# Editing a minibinder against a Sulfurimonas chemoreceptor zinc-binding protein

The target is a chemoreceptor zinc-binding domain-containing protein from Sulfurimonas, possibly just one domain of it, and the starting design is a 92-residue minibinder.

Target sequence: MTKKEVLKAIEHAYEYHVDQMEKVTHLVNGEKVKNPTPRMPNECEFGRWLYGDASRIKGLLGIRFYKNMELIHEFWHIQYEKIYEIYYEHDQEKGLLTKILHHRHRLSKEEFEEAQHYYKDLKQATEDLLEVLTASKRRIIALKERMFLNID

Starting design: GKLSKKEKREKDRRNRKLFRKILKEFLEATEKISDSAFEELHKAFKQYRNSFLDIIEKDEDDDDDDDEAFEKLQKIVSDFAKFASDFVKKNQ

Predicted complex (target, then binder):
Amino acid sequence: MTKKEVLKAIEHAYEYHVDQMEKVTHLVNGEKVKNPTPRMPNECEFGRWLYGDASRIKGLLGIRFYKNMELIHEFWHIQYEKIYEIYYEHDQEKGLLTKILHHRHRLSKEEFEEAQHYYKDLKQATEDLLEVLTASKRRIIALKERMFLNID
Amino acid sequence: GKLSKKEKREKDRRNRKLFRKILKEFLEATEKISDSAFEELHKAFKQYRNSFLDIIEKDEDDDDDDDEAFEKLQKIVSDFAKFASDFVKKNQ
């Protein structure tokens, strides 16, 4: 990969998580989300990059930035999983008739408040992740082009 | 006694706040040390994290009200904070 391609990948990873955070914001505000963020860390586009191309260039990204991204991203998905369960899997306790008659889920006050706690943690994790991506990008910008010559 | 569904959610929320605190302390410490020291701190953090998660797993299997588990989790967070602080001083 060239320096330009690495910078584009970091910028794409940044924008991807901004977009996923926006999707979750819409979800917790009661809006429908057409393509929900994947539940598993390794299934989302960021995770596929992190465990794919990014894992082959940890030294260029900065090994501490890479490992911090990994930890923050795992934590992000832990919070997201709870939000996902609240909004998409609460129906396990409902009877068949209720599921048939109600197409949209409406949260109880308790469920809404619980989701808000996870949402706050998710938002902070997003900010932490974006900060580490920015730091890694600054490192890449400072590297000379020749550092990328043998990366394929 | 058995915890209500609401009490289980409150316990989970409390435990997640502690977990976030230990993660934040780790991340802040990594900003203050050299690259050569990072791997040792990272390995230590994962050991504390694994101990934390093990207590949660055991507590989830025991439906009894268990302030003991919460105290153990608080101790892990405090012990890591102390470890990280000392580690940063040694590796600046």
């Amino acid at each position: 990969m060239t320096k330009k391609e690495v910078l584009k990948a970091i910028e794409h990873a940044y924008e991807y998580h901004v977009d996923q955070m926006e999707k979750v914001t819409h979800l917790v505000n009661g809006e429908k989300v057409k393509n929900p963020t994947p539940r598993m860390p390794n299934e989302c586009e960021f995770g596929r990059w992190l465990y794919g191309d990014a894992s082959r260039i940890k030294g260029l990204l900065g090994i501490r930035f890479y490992k911090n991204m990994e930890l923050i991203h795992e934590f992000w998905h832990i919070q997201y999983e709870k939000i996902y369960e609240i909004y998409y899997e609460h129906d396990q306790e409902k009877g068949l008739l209720t599921k048939i008659l109600h197409h949209r889920h409406r949260l109880s006050k308790e469920e809404f408040e619980e989701a808000q706690h996870y949402y706050k943690d998710l938002k902070q994790a997003t900010e932490d992740l974006l900060e580490v991506l920015t730091a890694s990008k600054r490192r890449i910008i400072a590297l000379k082009e020749r550092m990328f010559l043998n990366i394929d | 006694g058995k915890l209500s569904k609401k009490e289980k959610r409150e316990k989970d929320r409390r435990n997640r706040k502690l977990f976030r605190k230990i993660l934040k302390e780790f991340l802040e410490a990594t900003e203050k040390i050299s690259d050569s020291a990072f791997e040792e701190l990272h390995k230590a953090f994962k050991q504390y994290r694994n101990s934390f998660l093990d207590i949660i797993e055991k507590d989830e299997d025991d439906d009894d009200d268990d302030d003991e588990a919460f105290e153990k989790l608080q101790k892990i967070v405090s012990d890591f904070a102390k470890f990280a602080s000392d580690f940063v001083k040694k590796n600046q």

The binder lays two helices against a helical face of the target. On helix 1, F19, L23, F26 and L27 cover target N68, L71, I72 and F75, while R9, R13, R16 and R20 reach toward target E114, H117, Y118 and D121. The following loop and the start of helix 2 meet target R64 and K67. Farther along helix 2, F45 rests on target L71 and R49 pairs with target E74.

All structures here are computed, and each outcome reflects a predicted interface score rather than a measured affinity. Every round edits the template, the best design so far. Edited residues always belong to the binder.

## Round 1: L23Y

L23, in helix 1, packs against target F75. Replacing it with tyrosine is predicted to weaken binding. The variant has no reliable pose, so the cause is unclear, though the larger ring may need accommodation that these surroundings do not provide.

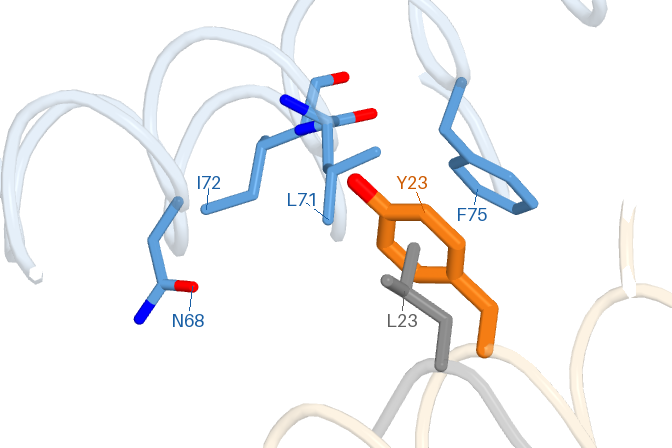
L23Y beside target N68, L71, I72 and F75, with the old side chain gray, the new one orange and target residues blue. The close-ups each come from a single predicted structure, whose polar contacts are dashed; only those that persist from model to model count as bonds in the text.

## Round 2: F19M and F45D

F19 in helix 1 contacts target F75, and F45 in helix 2 contacts target L71. With methionine and aspartate in their places, the design is inferior by the score, and its placement is uncertain. A charge against leucine is a plausible cost, but the two edits cannot be separated.

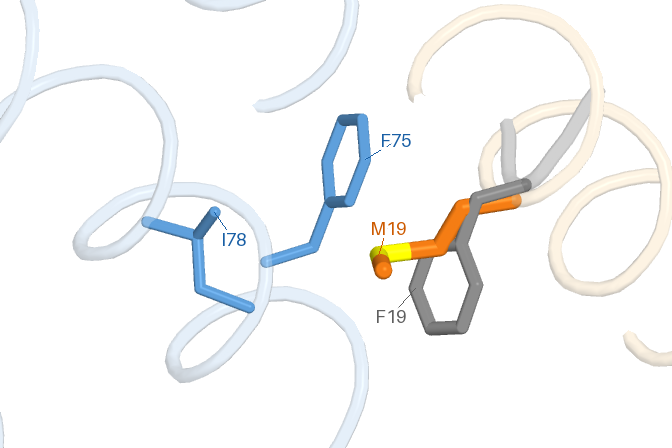
F19M with target F75 and I78.

## Round 3: T30L

T30, late in helix 1, makes a backbone hydrogen bond with target R64 and also hydrogen-bonds to target N68. With leucine here, predicted affinity falls sharply. No dependable pose emerges; a larger, nonpolar side chain probably fits poorly at this close, polar contact.

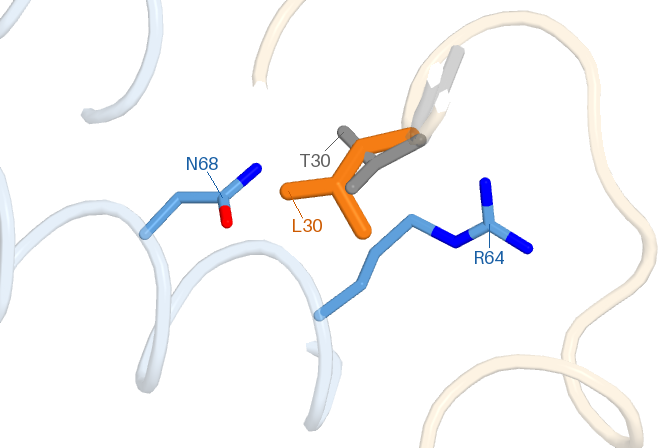
T30L near target R64 and N68, with the variant laid onto the template's pose.

## Round 4: K58A

K58 in helix 2 has no lasting contact with the target. Shortening it to alanine leaves the score essentially unchanged. Alanine makes no steady contact either, as suits a position outside the interface, and the edit is not kept.

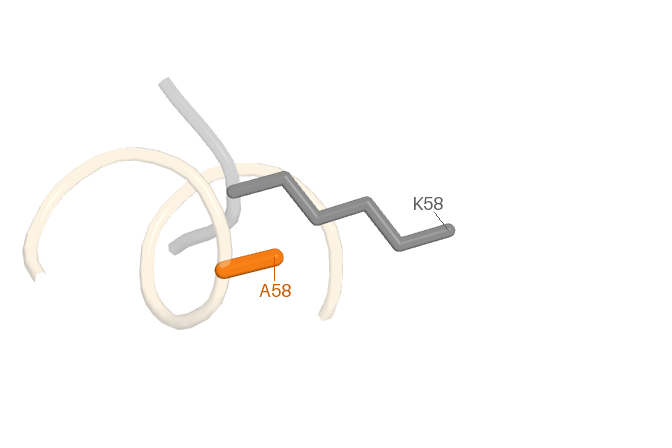
K58A, with no target residue near enough to draw.

## Round 5: F26E and E39L

F26 in helix 1 lies against target L71, while E39 in helix 2 forms a salt bridge with target K67. The double edit is predicted to weaken binding greatly. The complex cannot be modelled with confidence. Charge replaces a hydrophobic contact and leucine replaces a charge partner, so either mismatch could be responsible.

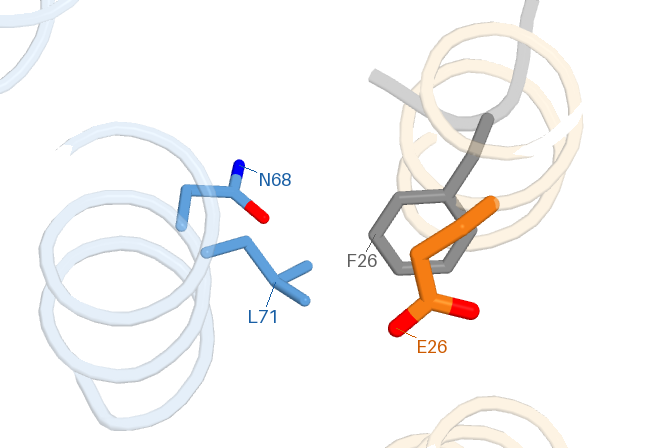
F26E with target N68 and L71.

## Round 6: R13Y, R20V and F26L

These edits all fall in helix 1, where R13 touches target H117, R20 touches target F75 and D121, and F26 touches target L71. Predicted affinity falls, and the pose is unresolved. Smaller side chains at 20 and 26 may cover the target less well, but no single edit can be blamed.

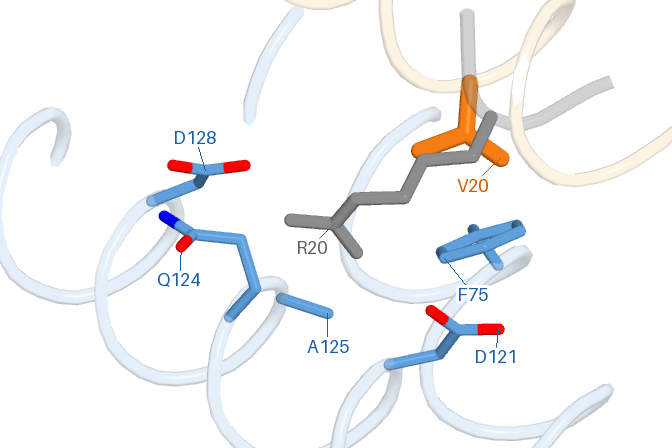
R20V near target F75, D121, Q124, A125 and D128, with the variant laid onto the template's pose.

## Round 7: F38E

F38, early in helix 2, packs against target R64 and K67. The glutamate variant is far inferior by the score and lacks a trustworthy pose. Although an acid might seem suited to two basic neighbors, arginine and lysine also have long hydrocarbon stems, which a ring probably covers better.

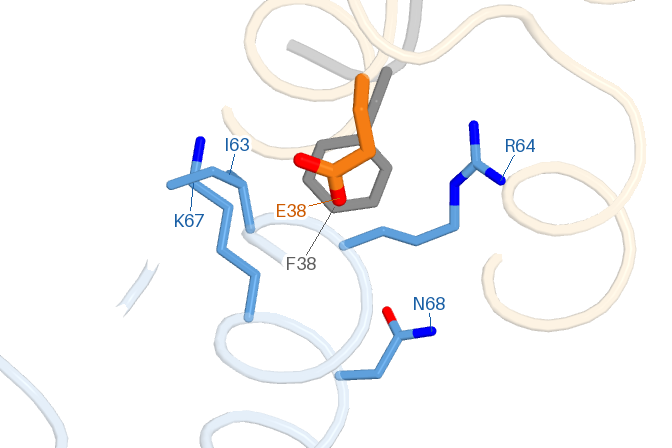
F38E with target I63, R64, K67 and N68.

## Round 8: F38Q

The same ring against target R64 and K67 now becomes uncharged glutamine. This is predicted to weaken binding, though less severely than glutamate. The placement again stays uncertain. Since both substitutions cost something, loss of the ring seems to matter apart from charge.

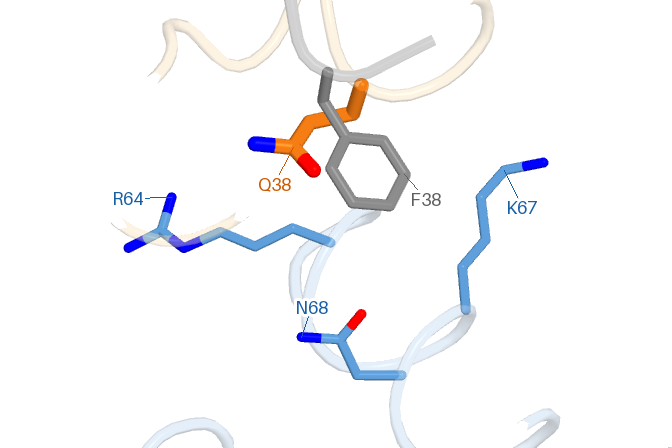
F38Q with target R64, K67 and N68.

## Round 9: R13S

R13 in helix 1 rests against target H117. With serine in its place, predicted affinity holds about level. Serine has no steady target contact, suggesting that the arginine contributes little. The starting design remains the template.

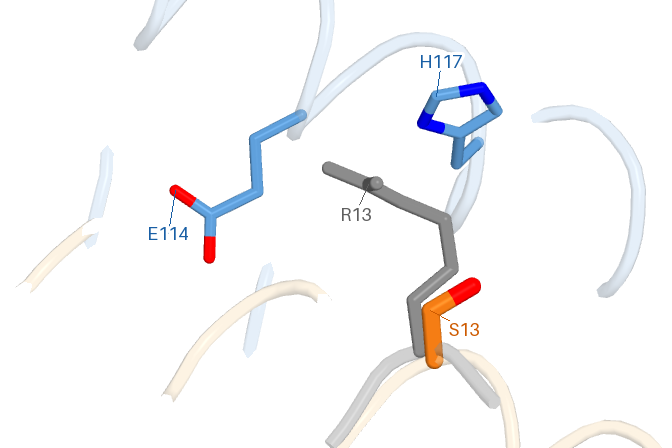
R13S with target E114 and H117.

## Round 10: F38Y and Y48M

Both edits lie in helix 2, where F38 contacts target R64 and K67 and Y48 has no persistent target partner. The pair is predicted to strengthen binding greatly and becomes the template.

Y38 keeps the ring's contacts and adds packing and a hydrogen bond with target N68, while M48 makes no steady contact. A ring with a polar tip is the likelier explanation, although an indirect effect of M48 cannot be excluded.

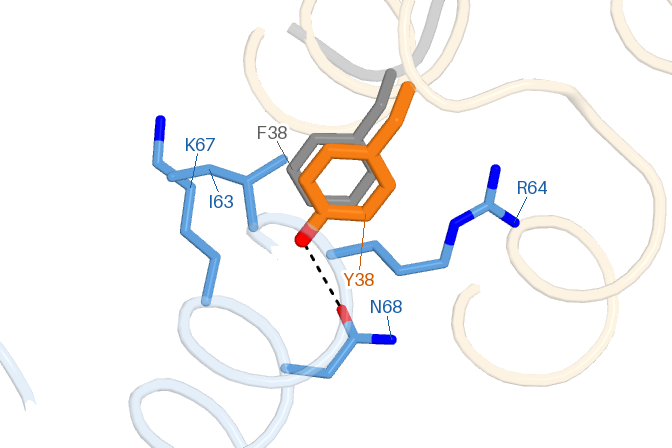
F38Y with target I63, R64, K67 and N68.

## Round 11: F26S, I33W and H42W

F26 packs on target L71, loop residue I33 makes a backbone hydrogen bond with target R64, and H42 in helix 2 leans on target K67. Predicted affinity drops steeply with the three edits, and no reliable pose is found. Lost hydrophobic cover at 26 or crowding by either tryptophan could account for it.

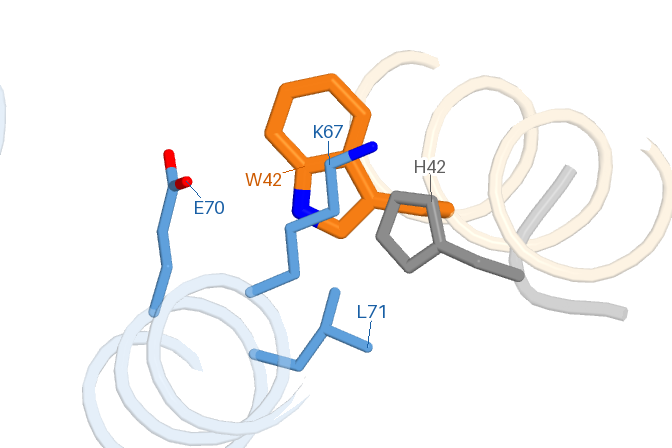
H42W with target K67, E70 and L71.

## Round 12: F19L

F19 in helix 1 sits against target F75. The leucine variant is superior by the score, and the edit is carried forward. L19 still contacts target F75, and binder H42 and K46 now pack on target L71. The smaller hydrophobic side chain may let helix 2 settle closer.

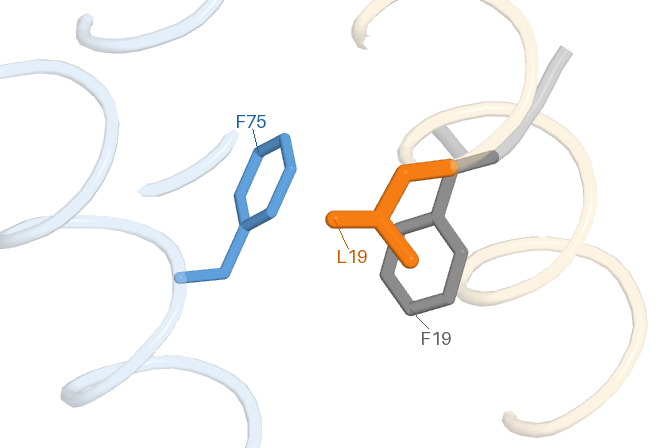
F19L with target F75.

## Round 13: R20F and L23Y

In helix 1, R20 packs on target F75 and D121 and forms a salt bridge with the latter; L23 also touches target F75. The double edit makes little difference to the score and is not kept.

F20 retains the packing and reaches target Q124, but gives up the salt bridge. Y23 spans target L71, I72 and F75 and hydrogen-bonds to target D128. Among other shifts, binder L27 and T30 lose their contacts with target N68, so gains and losses may cancel. Compared with round 1, the tolerance for Y23 appears to depend on its surroundings.

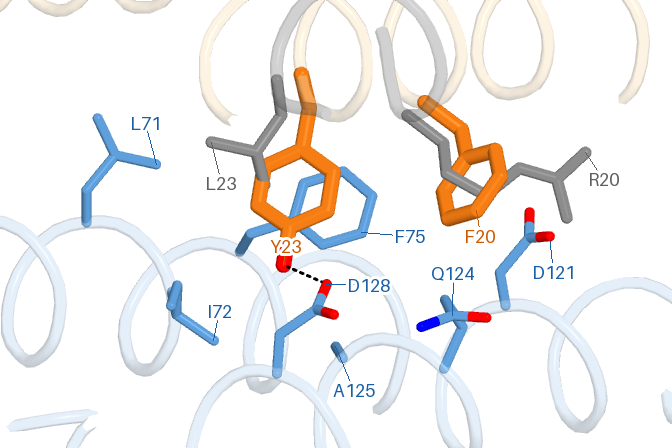
L23Y and R20F with target L71, I72, F75, D121, Q124, A125 and D128.

## Round 14: R16A

R16 in helix 1 packs on target K82 and Y118, bringing its positive charge close to that lysine. With alanine, predicted affinity is much the same, and the template stands.

A16 only grazes target Q79 and Y118. Binder D12 trades a hydrogen bond to target Y118 for a salt bridge with target K82, and binder R13 and K46 lose interactions. Relief from repulsion may offset the lost contacts.

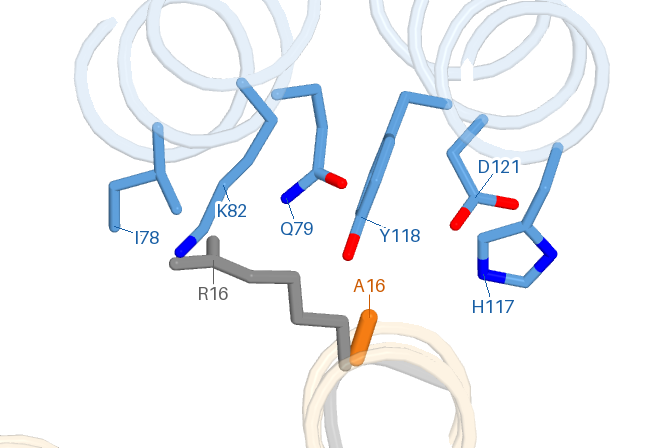
R16A with target I78, Q79, K82, H117, Y118 and D121.

## Round 15: S34Y

S34, in the loop, makes a backbone hydrogen bond with target R64. Tyrosine here is predicted to weaken binding severely. The variant cannot be placed confidently; a bulky ring may disturb the turn that brings the backbone to the arginine.

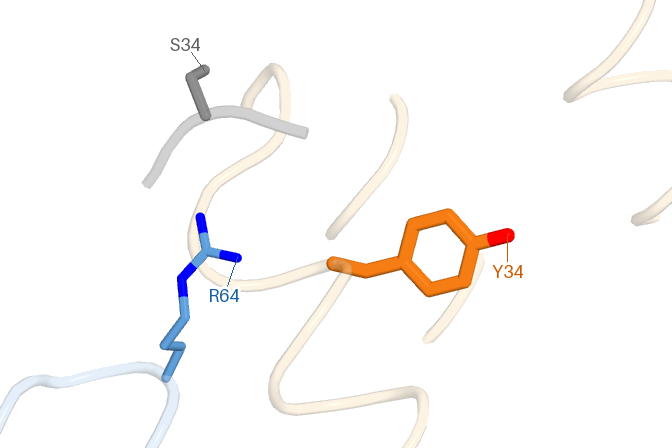
S34Y near target R64, with the variant laid onto the template's pose.

## Round 16: T30Y

T30 hydrogen-bonds to target N68 and, through the backbone, to target R64. The tyrosine variant proves far inferior by the score. Y30 keeps the backbone bond but loses the one to target N68. That bond also disappears in round 13 without a net penalty, so bulk, shared by leucine and tyrosine, is the likelier problem.

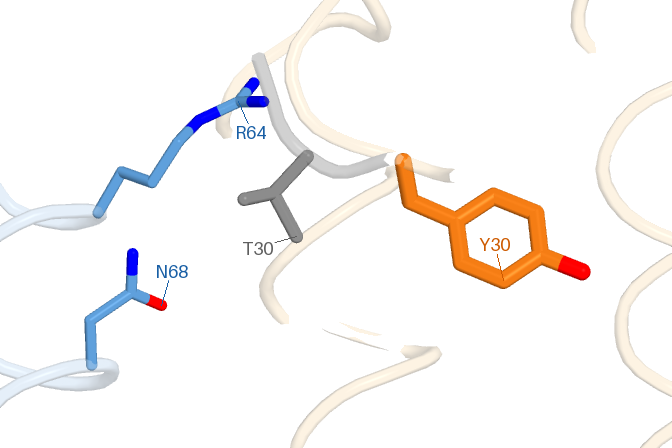
T30Y with target R64 and N68.

## Round 17: R9L, R20F and R49S

Each arginine forms a salt bridge: R9 with target E114, R20 with target D121 and R49 with target E74. R9 also packs on its partner, and R20 on target F75 and D121. Replacing all three leaves predicted affinity about where it was, so the template is retained.

L9 still packs on target E114, F20 covers target F75, Q79 and D121, and S49 just brushes target F75. Binder K46 takes over the bridge to target E74, and F45 reaches target F75. These contacts may compensate for the lost charge pairs.

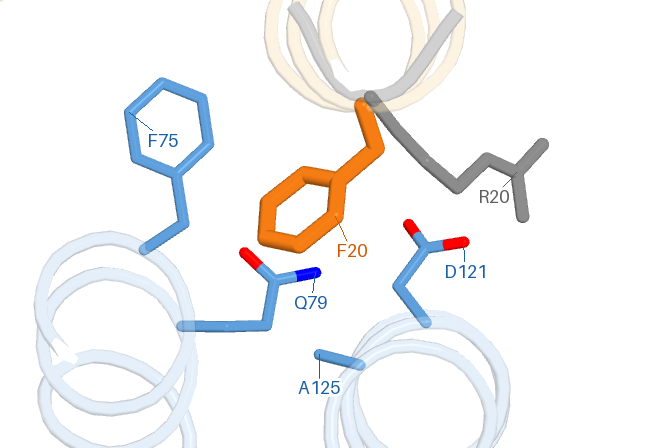
R20F with target F75, Q79, D121 and A125.

## Round 18: R9L, R13Y and E31K

In helix 1, R9 packs and pairs with target E114, R13 packs on and hydrogen-bonds to target H117, and E31 lies near the like charge of target E131. Predicted affinity rises, and all three edits are kept.

L9 preserves the packing. Y13 spreads over target H117, Y118 and D121, with a backbone hydrogen bond involving Y118 and a hydrogen bond to D121. K31 has no steady contact but removes the acid pairing. Binder D12 and E60 gain salt bridges with target K82, and K6 meets target E110. Broader packing and reduced repulsion may both help, though neither is isolated, and R13Y also appeared in the inferior combination of round 6.

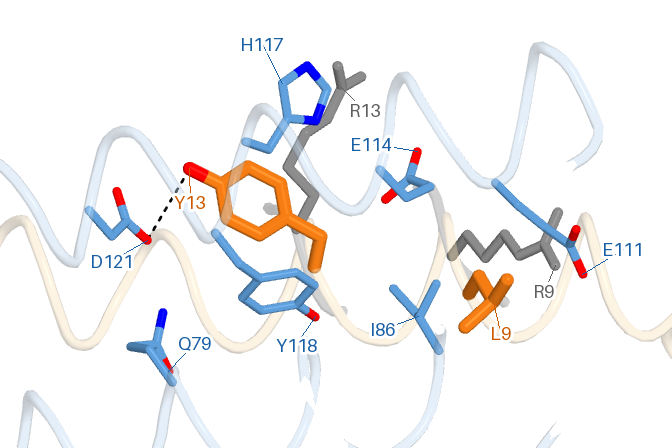
R13Y and R9L with target Q79, I86, E111, E114, H117, Y118 and D121.

## The final design

The best design overall carries R9L, R13Y, F19L, E31K, F38Y and Y48M. It is far superior to the start by the score, and its interface is predicted with confidence.

Final sequence: GKLSKKEKLEKDYRNRKLLRKILKEFLEATKKISDSAYEELHKAFKQMRNSFLDIIEKDEDDDDDDDEAFEKLQKIVSDFAKFASDFVKKNQ

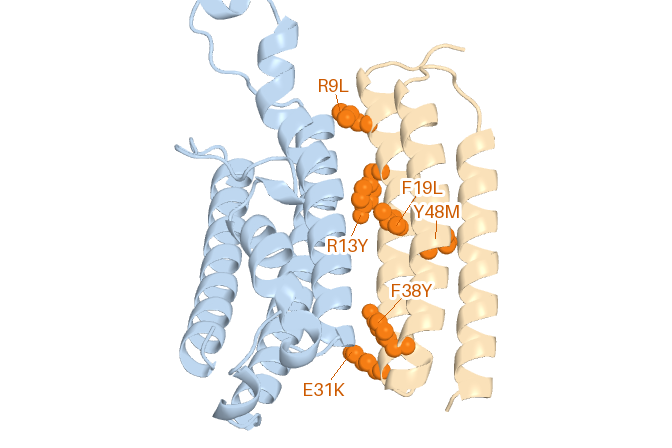
The final complex, with the target pale blue, the binder pale orange and side chains that differ from the start as orange spheres.

## What this target wants from a binder

The predictions favor hydrophobic cover over target L71, I72, F75 and I78, supplied by binder L19, L23, F26, L27, F45 and L53. At 19, leucine is preferred to phenylalanine. Every variant replacing F26 or F45 scores lower, though each carries other edits too.

Around target R64, K67 and N68, they favor an aromatic ring at binder 38, with tyrosine in the best design, and small residues at 30 and 34, where the backbone approaches the target. Binder D35 and E39 supply complementary charge. Glutamate or glutamine at 38 and bulk at 30 or 34 are the clearest things to avoid.

Toward target H117, Y118 and D121, the favored combination has tyrosine at binder 13, along with leucine at 9 and no acid at 31 near target E131. The arginines at 9, 13, 16, 20 and 49 appear more negotiable, since each can be replaced in some setting with little change in predicted affinity.